# Reading Replacements in a Nanobody Against a Gliding Motility-Associated C-Terminal Domain

The target is the gliding motility-associated C-terminal domain-containing protein from Flavobacterium, or possibly one domain of it.

Target sequence: MIVHNAFSPNGDGINEVFIIENITDTCYIDNTVEIYNRWGVLVFDTRNYDNESNYFDGISRGRTTISQSSGLPTGTYYYILNYTSIDGNGGVQTNKKDGYLYLTR

Starting nanobody, with residues numbered straight along the chain as in the target: EVQLVESGGGLVQAGGSLRLSCAASGSDLIVLISRWYRQAPGKQRELVASIFIDGDTEYVDSVKGRFTISRDNAENTLYLQMNSLKPEDTAVYYCWDGKGGRGYVEYWGQGTQVTVSS

Folding the sequences together gives this model.
Amino acid sequence: MIVHNAFSPNGDGINEVFIIENITDTCYIDNTVEIYNRWGVLVFDTRNYDNESNYFDGISRGRTTISQSSGLPTGTYYYILNYTSIDGNGGVQTNKKDGYLYLTR
Amino acid sequence: EVQLVESGGGLVQAGGSLRLSCAASGSDLIVLISRWYRQAPGKQRELVASIFIDGDTEYVDSVKGRFTISRDNAENTLYLQMNSLKPEDTAVYYCWDGKGGRGYVEYWGQGTQVTVSS
């Protein structure tokens, strides 16, 4: 599981979304992703993040407010990824990854 | 459950210094932003200082240049260094954390008394 710590949703077709590599591998059962701005405000919250149809593209979709769907500004954000995995013995593990996410426009 | 415990308060003469500590325990949640508030007798609780997720800080004007907020992630501890203390700094000081990881939640400490004598 490799989390990309930067992306640039500027419409050039390159690095347009927040990528979590291998998130859909069969050893990973489910996940949640939360993304906060520098003030601790939730700007993205989802289950079953997949990089393809369910991803963060720099548009605010927070659960607590109906916000204008304009793009979020260039800046530092913080991601929190929780996910479950199956080990080689069939045991279920709970895992967490968190870190800075740099959004550049 | 997360508990925040302040320490380092006390009585100090004007012009003196104190360092407040706020130790967090008992949680796997992620600290997104931390703050110090204070409440003087008969007044509303006011924001004193914030430290943001990117490490930037903000202060109320009355303490700029005298107070410094910082965080030690290895010790799970928030600090407020208070220098050049004035009688108007007398208050109960509260630490506050905004945390994420299983939704957003806020936690308050119980407060520590700071008294600055003239």

The structures, contacts and binding outcomes described below are all computed, and none of them is an experimental finding.

## 1. G55I and Y104R

The first design carries two replacements in the nanobody. G55I, in the second binding loop (CDR2), puts a branched nonpolar side chain where glycine has none. Y104R, in the third loop (CDR3), exchanges an aromatic ring for a long, positively charged chain. The model cannot place the starting nanobody on the target dependably, so what Gly55 and Tyr104 touch is unknown.

For binding to the target, the pair is predicted to be harmful, and the starting design remains the best design so far. The new design has no dependable placement either. With two replacements made together, the loss cannot be assigned to the added bulk at 55 or to the added charge at 104.

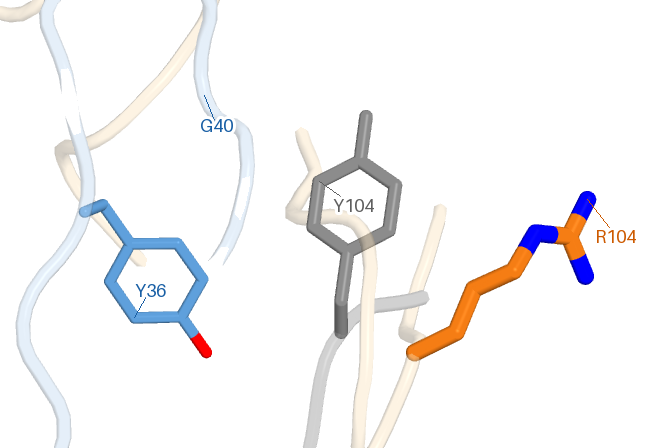
Close-up of Y104R, with the old side chain in gray, the new one in orange, and the target's Tyr36 and Gly40 in blue. The close-ups each come from a single predicted structure, whose polar contacts are dashed; some don't hold up in repeat predictions, and the text doesn't count them.

## 2. I33V and I53R

I33V, in the first binding loop (CDR1), trims a nonpolar side chain slightly and keeps its character. I53R, in CDR2, is a bigger shift, from a nonpolar side chain to a charged one. The contacts of both original isoleucines remain unknown, because the best design so far still lacks a trustworthy pose.

The predicted label for this design is "probably a worse binder", so neither replacement is kept. No reliable contacts emerge for Val33 or Arg53. The change at 53 is the more drastic in chemistry, and a charge may be unwelcome where a nonpolar group stood, but the pair does not isolate it.

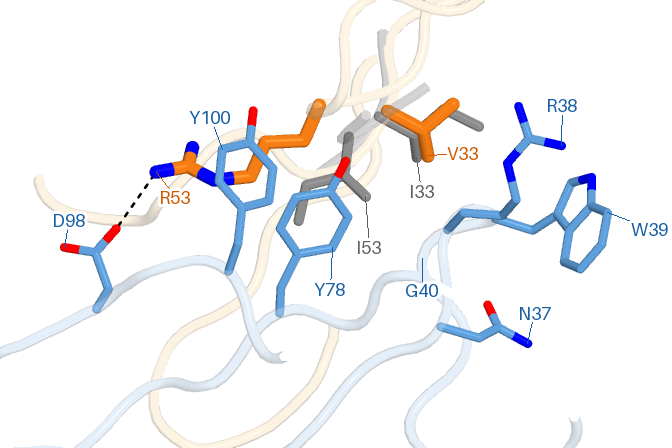
Close-up of I53R and I33V, with the target's Asn37, Arg38, Trp39, Gly40, Tyr78, Asp98 and Tyr100 drawn.

## 3. I30P and I53R

This design brings I53R back with a different partner. I30P, in CDR1, replaces isoleucine with proline, which is also nonpolar but smaller. As before, the model gives no firm account of what Ile30 or Ile53 touches on the target.

Relative to the best design so far, the affinity of the I30P and I53R variant for the target is predicted to fall. The starting design stays in place. The contacts of Pro30 and Arg53 are not resolved. I53R has now appeared in two designs with predicted losses, which fits the idea that charge is a poor choice at 53, though it has had a partner both times.

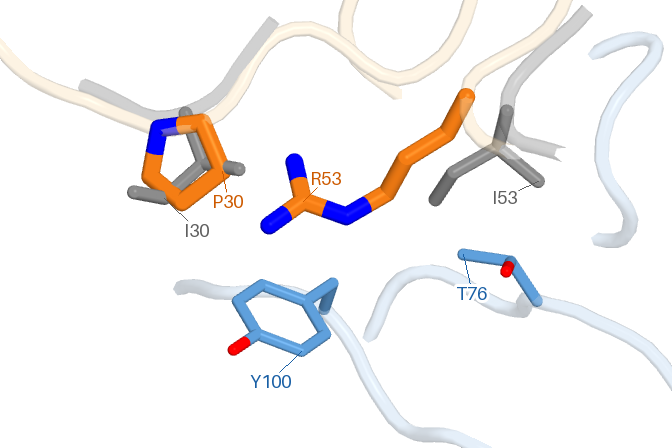
Close-up of I53R and I30P, with the old binder laid onto the new pose and the target's Thr76 and Tyr100 drawn.

## 4. I30P

Here I30P stands alone, so whatever happens belongs to it. The replacement is the same one in CDR1, isoleucine to proline, on the unchanged starting design. The partners of Ile30 on the target are still undetermined.

Judged against the best design so far, this variant's hold on the target is predicted to be looser, and Ile30 is retained. The pose remains unreliable, so no lost contact can be named. One plausible reason is size: proline offers less nonpolar surface than isoleucine. This result also means that I30P could account for some or all of the loss in the previous design.

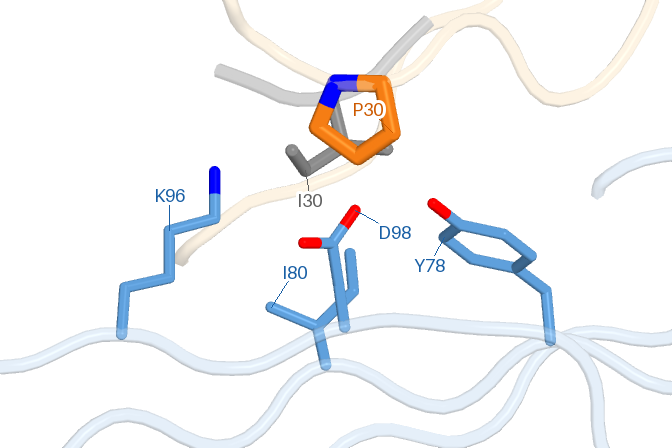
Close-up of I30P, with the target's Tyr78, Ile80, Lys96 and Asp98 drawn.

## 5. D28A and D54N

Both replacements remove a negative charge from the nanobody. D28A, in CDR1, leaves only a small nonpolar side chain. D54N, in CDR2, keeps nearly the same size and stays polar, but is neutral. Neither aspartate has contacts that can be read with confidence in the best design so far.

For binding to the target, the combination is predicted to be harmful, so both aspartates stay. The new residues have no dependable contacts. The lost negative charge may matter, since it is the feature the two replacements share, but the design cannot show whether 28, 54 or both are responsible.

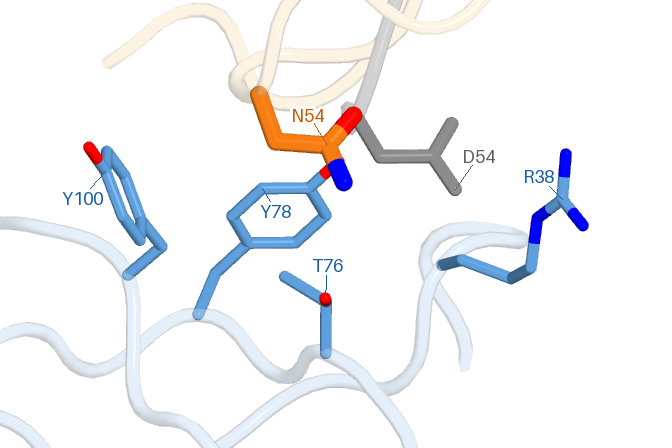
Close-up of D54N, with the target's Arg38, Thr76, Tyr78 and Tyr100 drawn.

## 6. L32Y and I33V

Two neighbors in CDR1 change together. L32Y replaces a nonpolar side chain with a larger aromatic one that carries a hydroxyl group. I33V is the same small trim seen earlier. What Leu32 and Ile33 do at the interface cannot be stated, as the model has not settled on a pose.

The predicted label is again "probably a worse binder", and the original Leu32 and Ile33 remain. The contacts of Tyr32 and Val33 are equally uncertain. Tyrosine's added size or polarity may be the difficulty at 32, but I33V changes alongside it and cannot be cleared of blame.

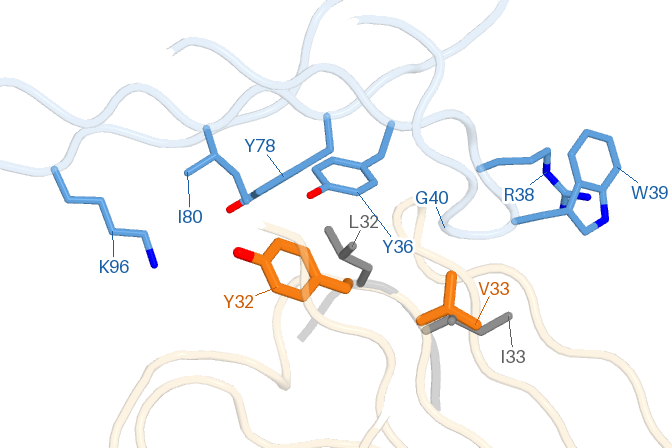
Close-up of L32Y and I33V, with the target's Tyr36, Arg38, Trp39, Gly40, Tyr78, Ile80 and Lys96 drawn.

## 7. L32Q and G101S

Position 32 changes once more, this time to glutamine, which is similar in size to leucine but polar. Its partner, G101S, adds a small polar side chain in CDR3 where glycine has only a hydrogen. The roles of Leu32 and Gly101 are still hidden by the lack of a reliable pose.

Relative to the best design so far, the affinity of this variant for the target is predicted to fall. Neither replacement is carried forward, and the model offers no firm contacts for Gln32 or Ser101. Tyrosine and glutamine at 32 both bring polarity, so a preference for a purely nonpolar side chain there is a reasonable inference, but each has been tried only with a partner.

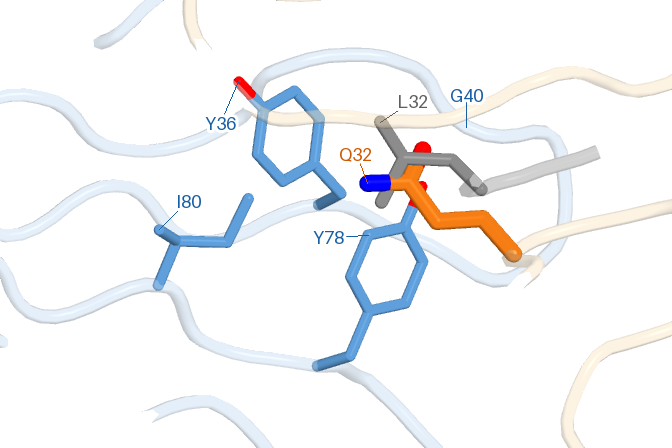
Close-up of L32Q, with the target's Tyr36, Gly40, Tyr78 and Ile80 drawn.

## 8. G103N

G103N is a single replacement in CDR3. Asparagine brings a polar side chain to a position that had none. The target contacts of Gly103 are unknown in the best design so far.

Judged against that design, the G103N variant's hold on the target is predicted to be looser, so Gly103 is kept. The placement of Asn103 is no clearer. Because the replacement stands alone, the predicted loss is its own, and the likeliest simple reason is that the added side chain takes up room that glycine leaves free.

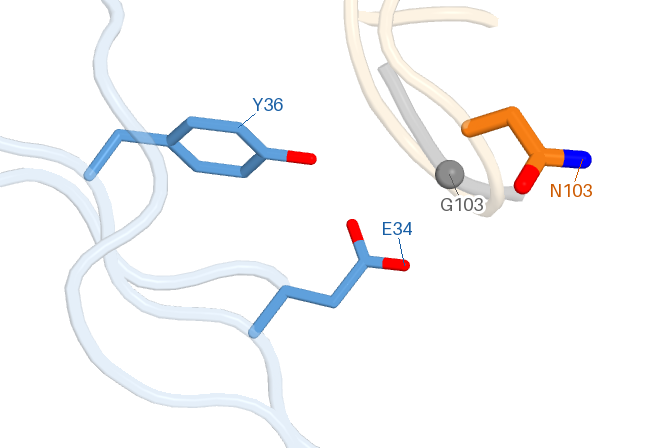
Close-up of G103N, with the target's Glu34 and Tyr36 drawn.

## 9. R102Y

R102Y, also alone and also in CDR3, removes a positive charge and supplies an aromatic ring. Both side chains are large, so the main change is in character. Whether Arg102 reaches any target residue cannot be told from the available model.

For binding to the target, R102Y is predicted to be inconsequential. The design ranks about level with the best design so far, which is left as it was, with Arg102 in place. The contacts of Tyr102 are unresolved. The near-equal result suggests that neither the charge of arginine nor the ring of tyrosine matters much at this position.

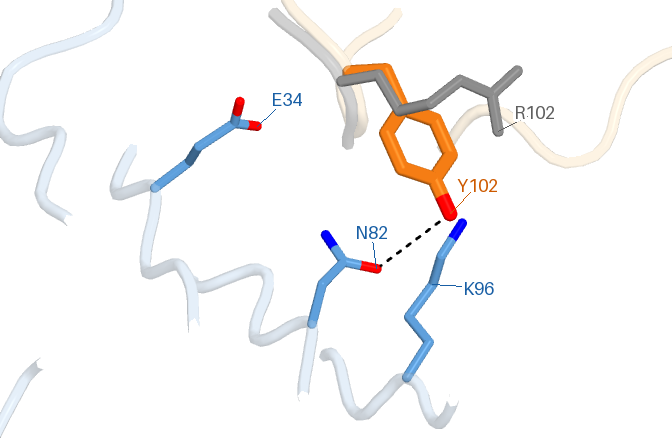
Close-up of R102Y, with the target's Glu34, Asn82 and Lys96 drawn.

## 10. G101Q

Gly101, next door in CDR3, changes by itself to glutamine, a longer and polar residue. An earlier design altered this position to serine, but with a partner. The contacts of Gly101 are still not known.

The predicted label for G101Q is "probably a worse binder", and glycine is retained. Gln101 has no trustworthy placement. This time the predicted loss belongs to position 101 alone. The added bulk is a likely cause, which would also fit the serine result without proving it.

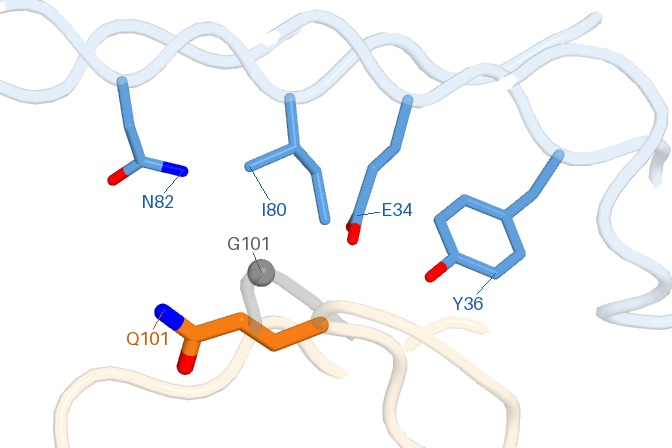
Close-up of G101Q, with the target's Glu34, Tyr36, Ile80 and Asn82 drawn.

## 11. L32Y and G103N

Two replacements seen before now meet in one design: L32Y in CDR1 and G103N in CDR3. One enlarges a nonpolar side chain and makes it more polar, and the other adds a polar side chain to a glycine. The best design so far still gives no dependable contacts for either original residue.

Relative to it, the affinity of the L32Y and G103N variant for the target is predicted to fall, and both original residues stay. The new contacts are unknown. G103N alone already carries a predicted loss, so this result adds little certain information about Tyr32.

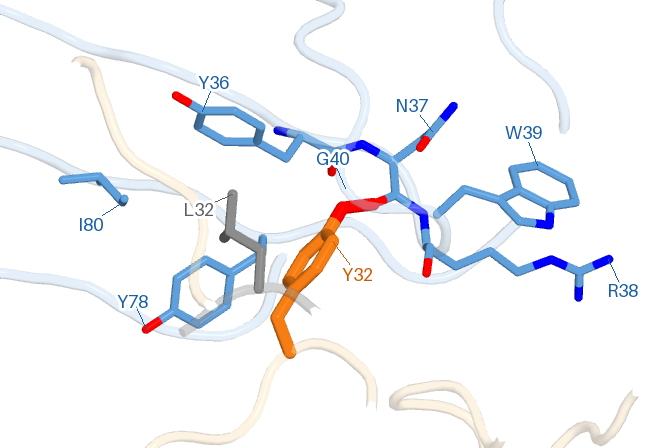
Close-up of L32Y, with the target's Tyr36, Asn37, Arg38, Trp39, Gly40, Tyr78 and Ile80 drawn.

## 12. I53F and Y104F

I53F, in CDR2, keeps a nonpolar side chain but makes it aromatic and larger. Y104F, in CDR3, keeps the ring and removes its hydroxyl group. The previous contacts of Ile53 and Tyr104 are unknown, so there is no before-and-after comparison of individual contacts.

Judged against the best design so far, this variant's hold on the target is predicted to be far firmer. Both replacements are carried forward, and the model now places the nanobody well enough to read contacts. Phe53 lies against the target's Asn37, Arg38, Thr76, Tyr77, Tyr78 and Tyr100, and its backbone hydrogen-bonds to Tyr100. Phe104 rests against the target's Tyr36 and Gly40. A large nonpolar ring probably suits the tyrosine-rich surface around 53, though the gain cannot be divided between the two replacements.

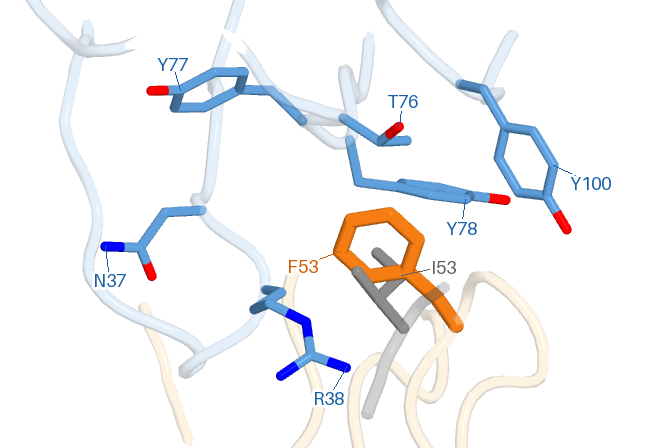
Close-up of I53F, with the target's Asn37, Arg38, Thr76, Tyr77, Tyr78 and Tyr100 drawn.

## 13. G98V and F104R

Both replacements are in CDR3. G98V adds a compact nonpolar side chain to a glycine that makes no lasting contact with the target. F104R exchanges the new phenylalanine, which sits against the target's Tyr36 and Gly40, for a charged arginine.

For binding to the target, the pair is predicted to be beneficial, and both replacements join the best design so far. Val98 now meets the target's Gly40. Arg104 keeps its contact with Tyr36, forms a backbone hydrogen bond to it, and uses its side chain to hydrogen-bond to the backbone of Gly40. Elsewhere, the backbones of the nanobody's Gly101 and Arg102 gain hydrogen bonds to the target's Asn82 and Glu34 respectively. In exchange, Phe53 loses its contact with Asn37, and Gly103 loses a backbone hydrogen bond to Tyr36. Arginine's ability to hydrogen-bond through its side chain, which phenylalanine lacks, may help, but the gain belongs to the pair.

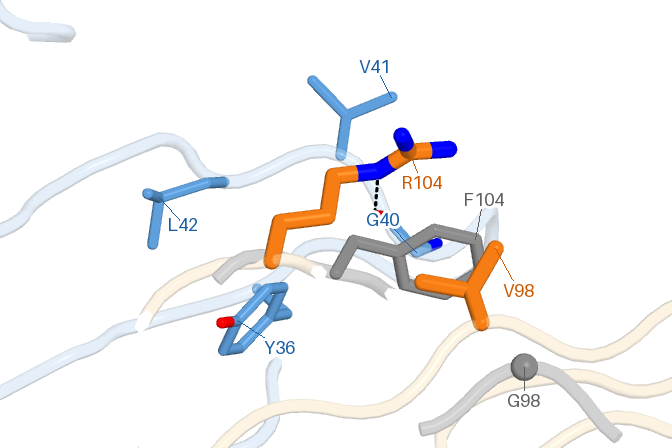
Close-up of F104R and G98V, with the target's Tyr36, Gly40, Val41 and Leu42 drawn.

## 14. F53L and V98F

F53L, in CDR2, gives up an aromatic ring for a smaller nonpolar side chain. Phe53 has been lying against the target's Arg38, Thr76, Tyr77, Tyr78 and Tyr100. V98F, in CDR3, enlarges the valine that touches the target's Gly40.

The predicted label is "probably a far worse binder", so Phe53 and Val98 remain. The model no longer gives a dependable pose, and the contacts of Leu53 and Phe98 cannot be read. Loss of the broad aromatic surface at 53 is a plausible contributor, but excess size at 98 could be another, and the design does not separate them.

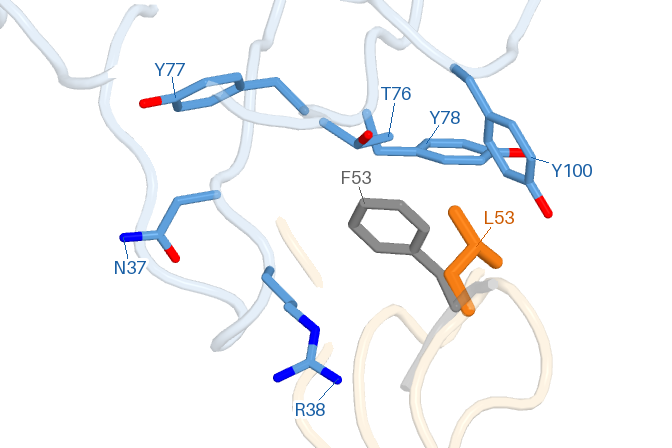
Close-up of F53L, with the variant laid onto the earlier design's pose and the target's Asn37, Arg38, Thr76, Tyr77, Tyr78 and Tyr100 drawn.

## 15. D54G and G101I

D54G, in CDR2, removes a charged side chain that makes only slight contact with the target's Arg38 and Tyr100. G101I, in CDR3, puts a branched nonpolar side chain on a glycine whose backbone hydrogen-bonds to the target's Glu34 and Asn82.

Relative to the best design so far, the affinity of this variant for the target is predicted to fall a long way. Neither replacement is kept, and the new pose is too uncertain to show what Gly54 or Ile101 touches. Bulk at 101 may disturb the close backbone contacts there, in line with the predicted loss for G101Q alone. D54G may also contribute.

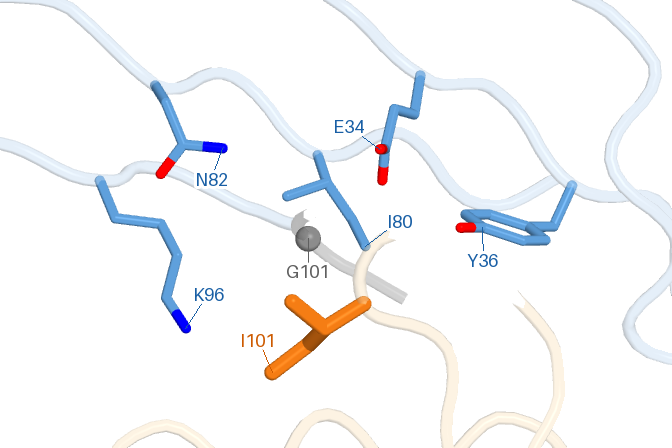
Close-up of G101I, with the target's Glu34, Tyr36, Ile80, Asn82 and Lys96 drawn.

## 16. K99R

K99R is a single, conservative replacement in CDR3: both side chains are long and positively charged. Lys99 has only a marginal contact with the target's Tyr36.

Judged against the best design so far, the K99R variant's hold on the target is predicted to be firmer, and Arg99 is carried forward. Its contact with Tyr36 is as marginal as lysine's was. The listed contacts therefore do not explain the improvement.

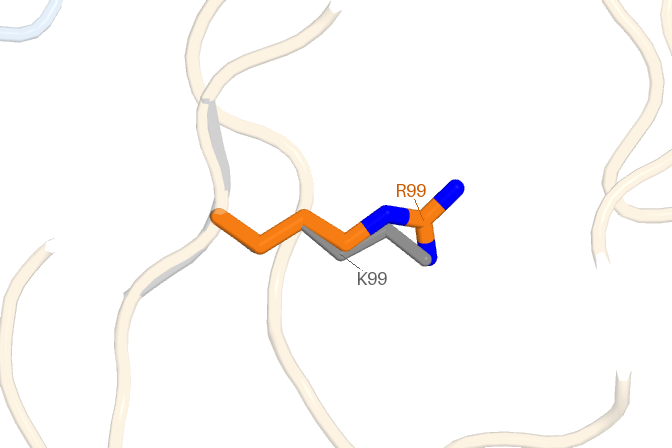
Close-up of K99R, with no target residue close enough to be drawn.

## 17. F53W and G101K

F53W, in CDR2, swaps one aromatic side chain for a larger one. Phe53 lies against the target's Arg38, Thr76, Tyr77, Tyr78 and Tyr100, and its backbone hydrogen-bonds to Tyr100. G101K, in CDR3, adds a long, charged side chain where the glycine backbone hydrogen-bonds to the target's Glu34 and Asn82.

For binding to the target, the pair is predicted to be strongly harmful, and the best design so far keeps Phe53 and Gly101. The model cannot place Trp53 or Lys101 dependably. Added size is common to both replacements and may be the problem, but this design does not show whether tryptophan alone would be tolerated.

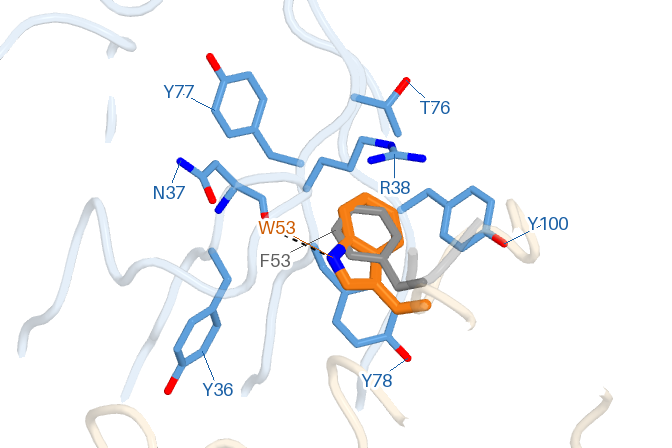
Close-up of F53W, with the target's Tyr36, Asn37, Arg38, Thr76, Tyr77, Tyr78 and Tyr100 drawn.

## 18. F52T and G100L

F52T, in CDR2, replaces an aromatic side chain resting against the target's Arg38 and Trp39 with a small polar one. G100L, in CDR3, adds a nonpolar side chain to a glycine that lightly contacts the target's Glu34, Tyr36 and Ile80.

The predicted label is "probably a far worse binder", and neither replacement is adopted. No reliable contacts remain to be read for Thr52 or Leu100. The loss of aromatic surface at 52 and the added bulk at 100 are both reasonable suspects, and nothing here separates them.

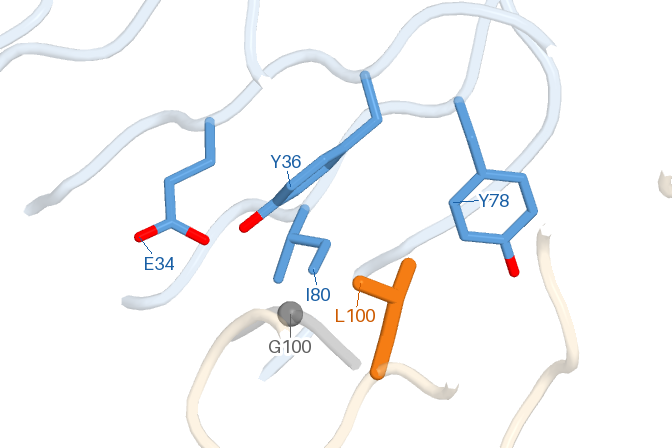
Close-up of G100L, with the target's Glu34, Tyr36, Tyr78 and Ile80 drawn.

The overall best is the design reached with K99R. It differs from the starting nanobody by I53F, G98V, K99R and Y104R, and is predicted to bind far better than that start, with moderate confidence in its modelled interface.

Final nanobody sequence: EVQLVESGGGLVQAGGSLRLSCAASGSDLIVLISRWYRQAPGKQRELVASIFFDGDTEYVDSVKGRFTISRDNAENTLYLQMNSLKPEDTAVYYCWDVRGGRGRVEYWGQGTQVTVSS

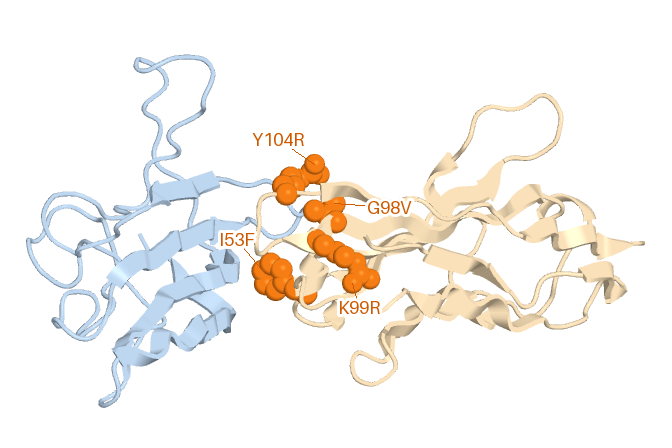
The whole final complex, with the target in pale blue, the binder in pale orange, and the side chains that differ from the start shown as orange spheres.

## What this target wants from a binder

The predictions favor a broad nonpolar surface from CDR1 and CDR2. Phe53 is central, covering the target's Arg38, Thr76, Tyr77, Tyr78 and Tyr100. Designs with arginine, leucine or tryptophan at 53 all fare worse, but always with a partner, so phenylalanine is the supported choice rather than the only possible one. Phe52 rests against Arg38 and Trp39, and an aromatic side chain is the cautious choice there.

In CDR1, Ile30 meets the target's Tyr78, Ile80 and Asp98, Leu32 meets Tyr36 and Tyr78, and Ile33 meets Trp39. Keep these nonpolar. Proline at 30 carries a predicted loss by itself, while the evidence against polar residues at 32 and a smaller one at 33 comes only from paired replacements.

Negative charge also has a place. The nanobody's Asp56 and Glu58 form modelled salt bridges with the target's Arg38, although neither was varied. The case for keeping Asp28 and Asp54 is weaker, since each changed only alongside another residue.

CDR3 works largely through its backbone. Gly101 reaches the target's Glu34 and Asn82, while Arg102 and Gly103 reach Glu34. Keep glycine at 101 and 103, where single replacements with larger residues carry predicted losses, and treat bulk at 100 with caution. The side chain at 102 seems more open to change, at least between arginine and tyrosine in the starting design.

Val98 provides a compact contact with the target's Gly40. Arg104 contacts Tyr36 and Leu42 and hydrogen-bonds to the backbone of Gly40. Yet arginine at 104 appears in a losing pair at the start and a winning pair later, so its value may depend on the surrounding residues. Arginine at 99 is favored over lysine for reasons the contacts leave open.

Overall, the predictions favor aromatic surface at 52 and 53, nonpolar side chains in CDR1, negative charge facing Arg38, and a slim CDR3 backbone. They advise against placing charge at 53 or bulk on the CDR3 glycines at 101 and 103.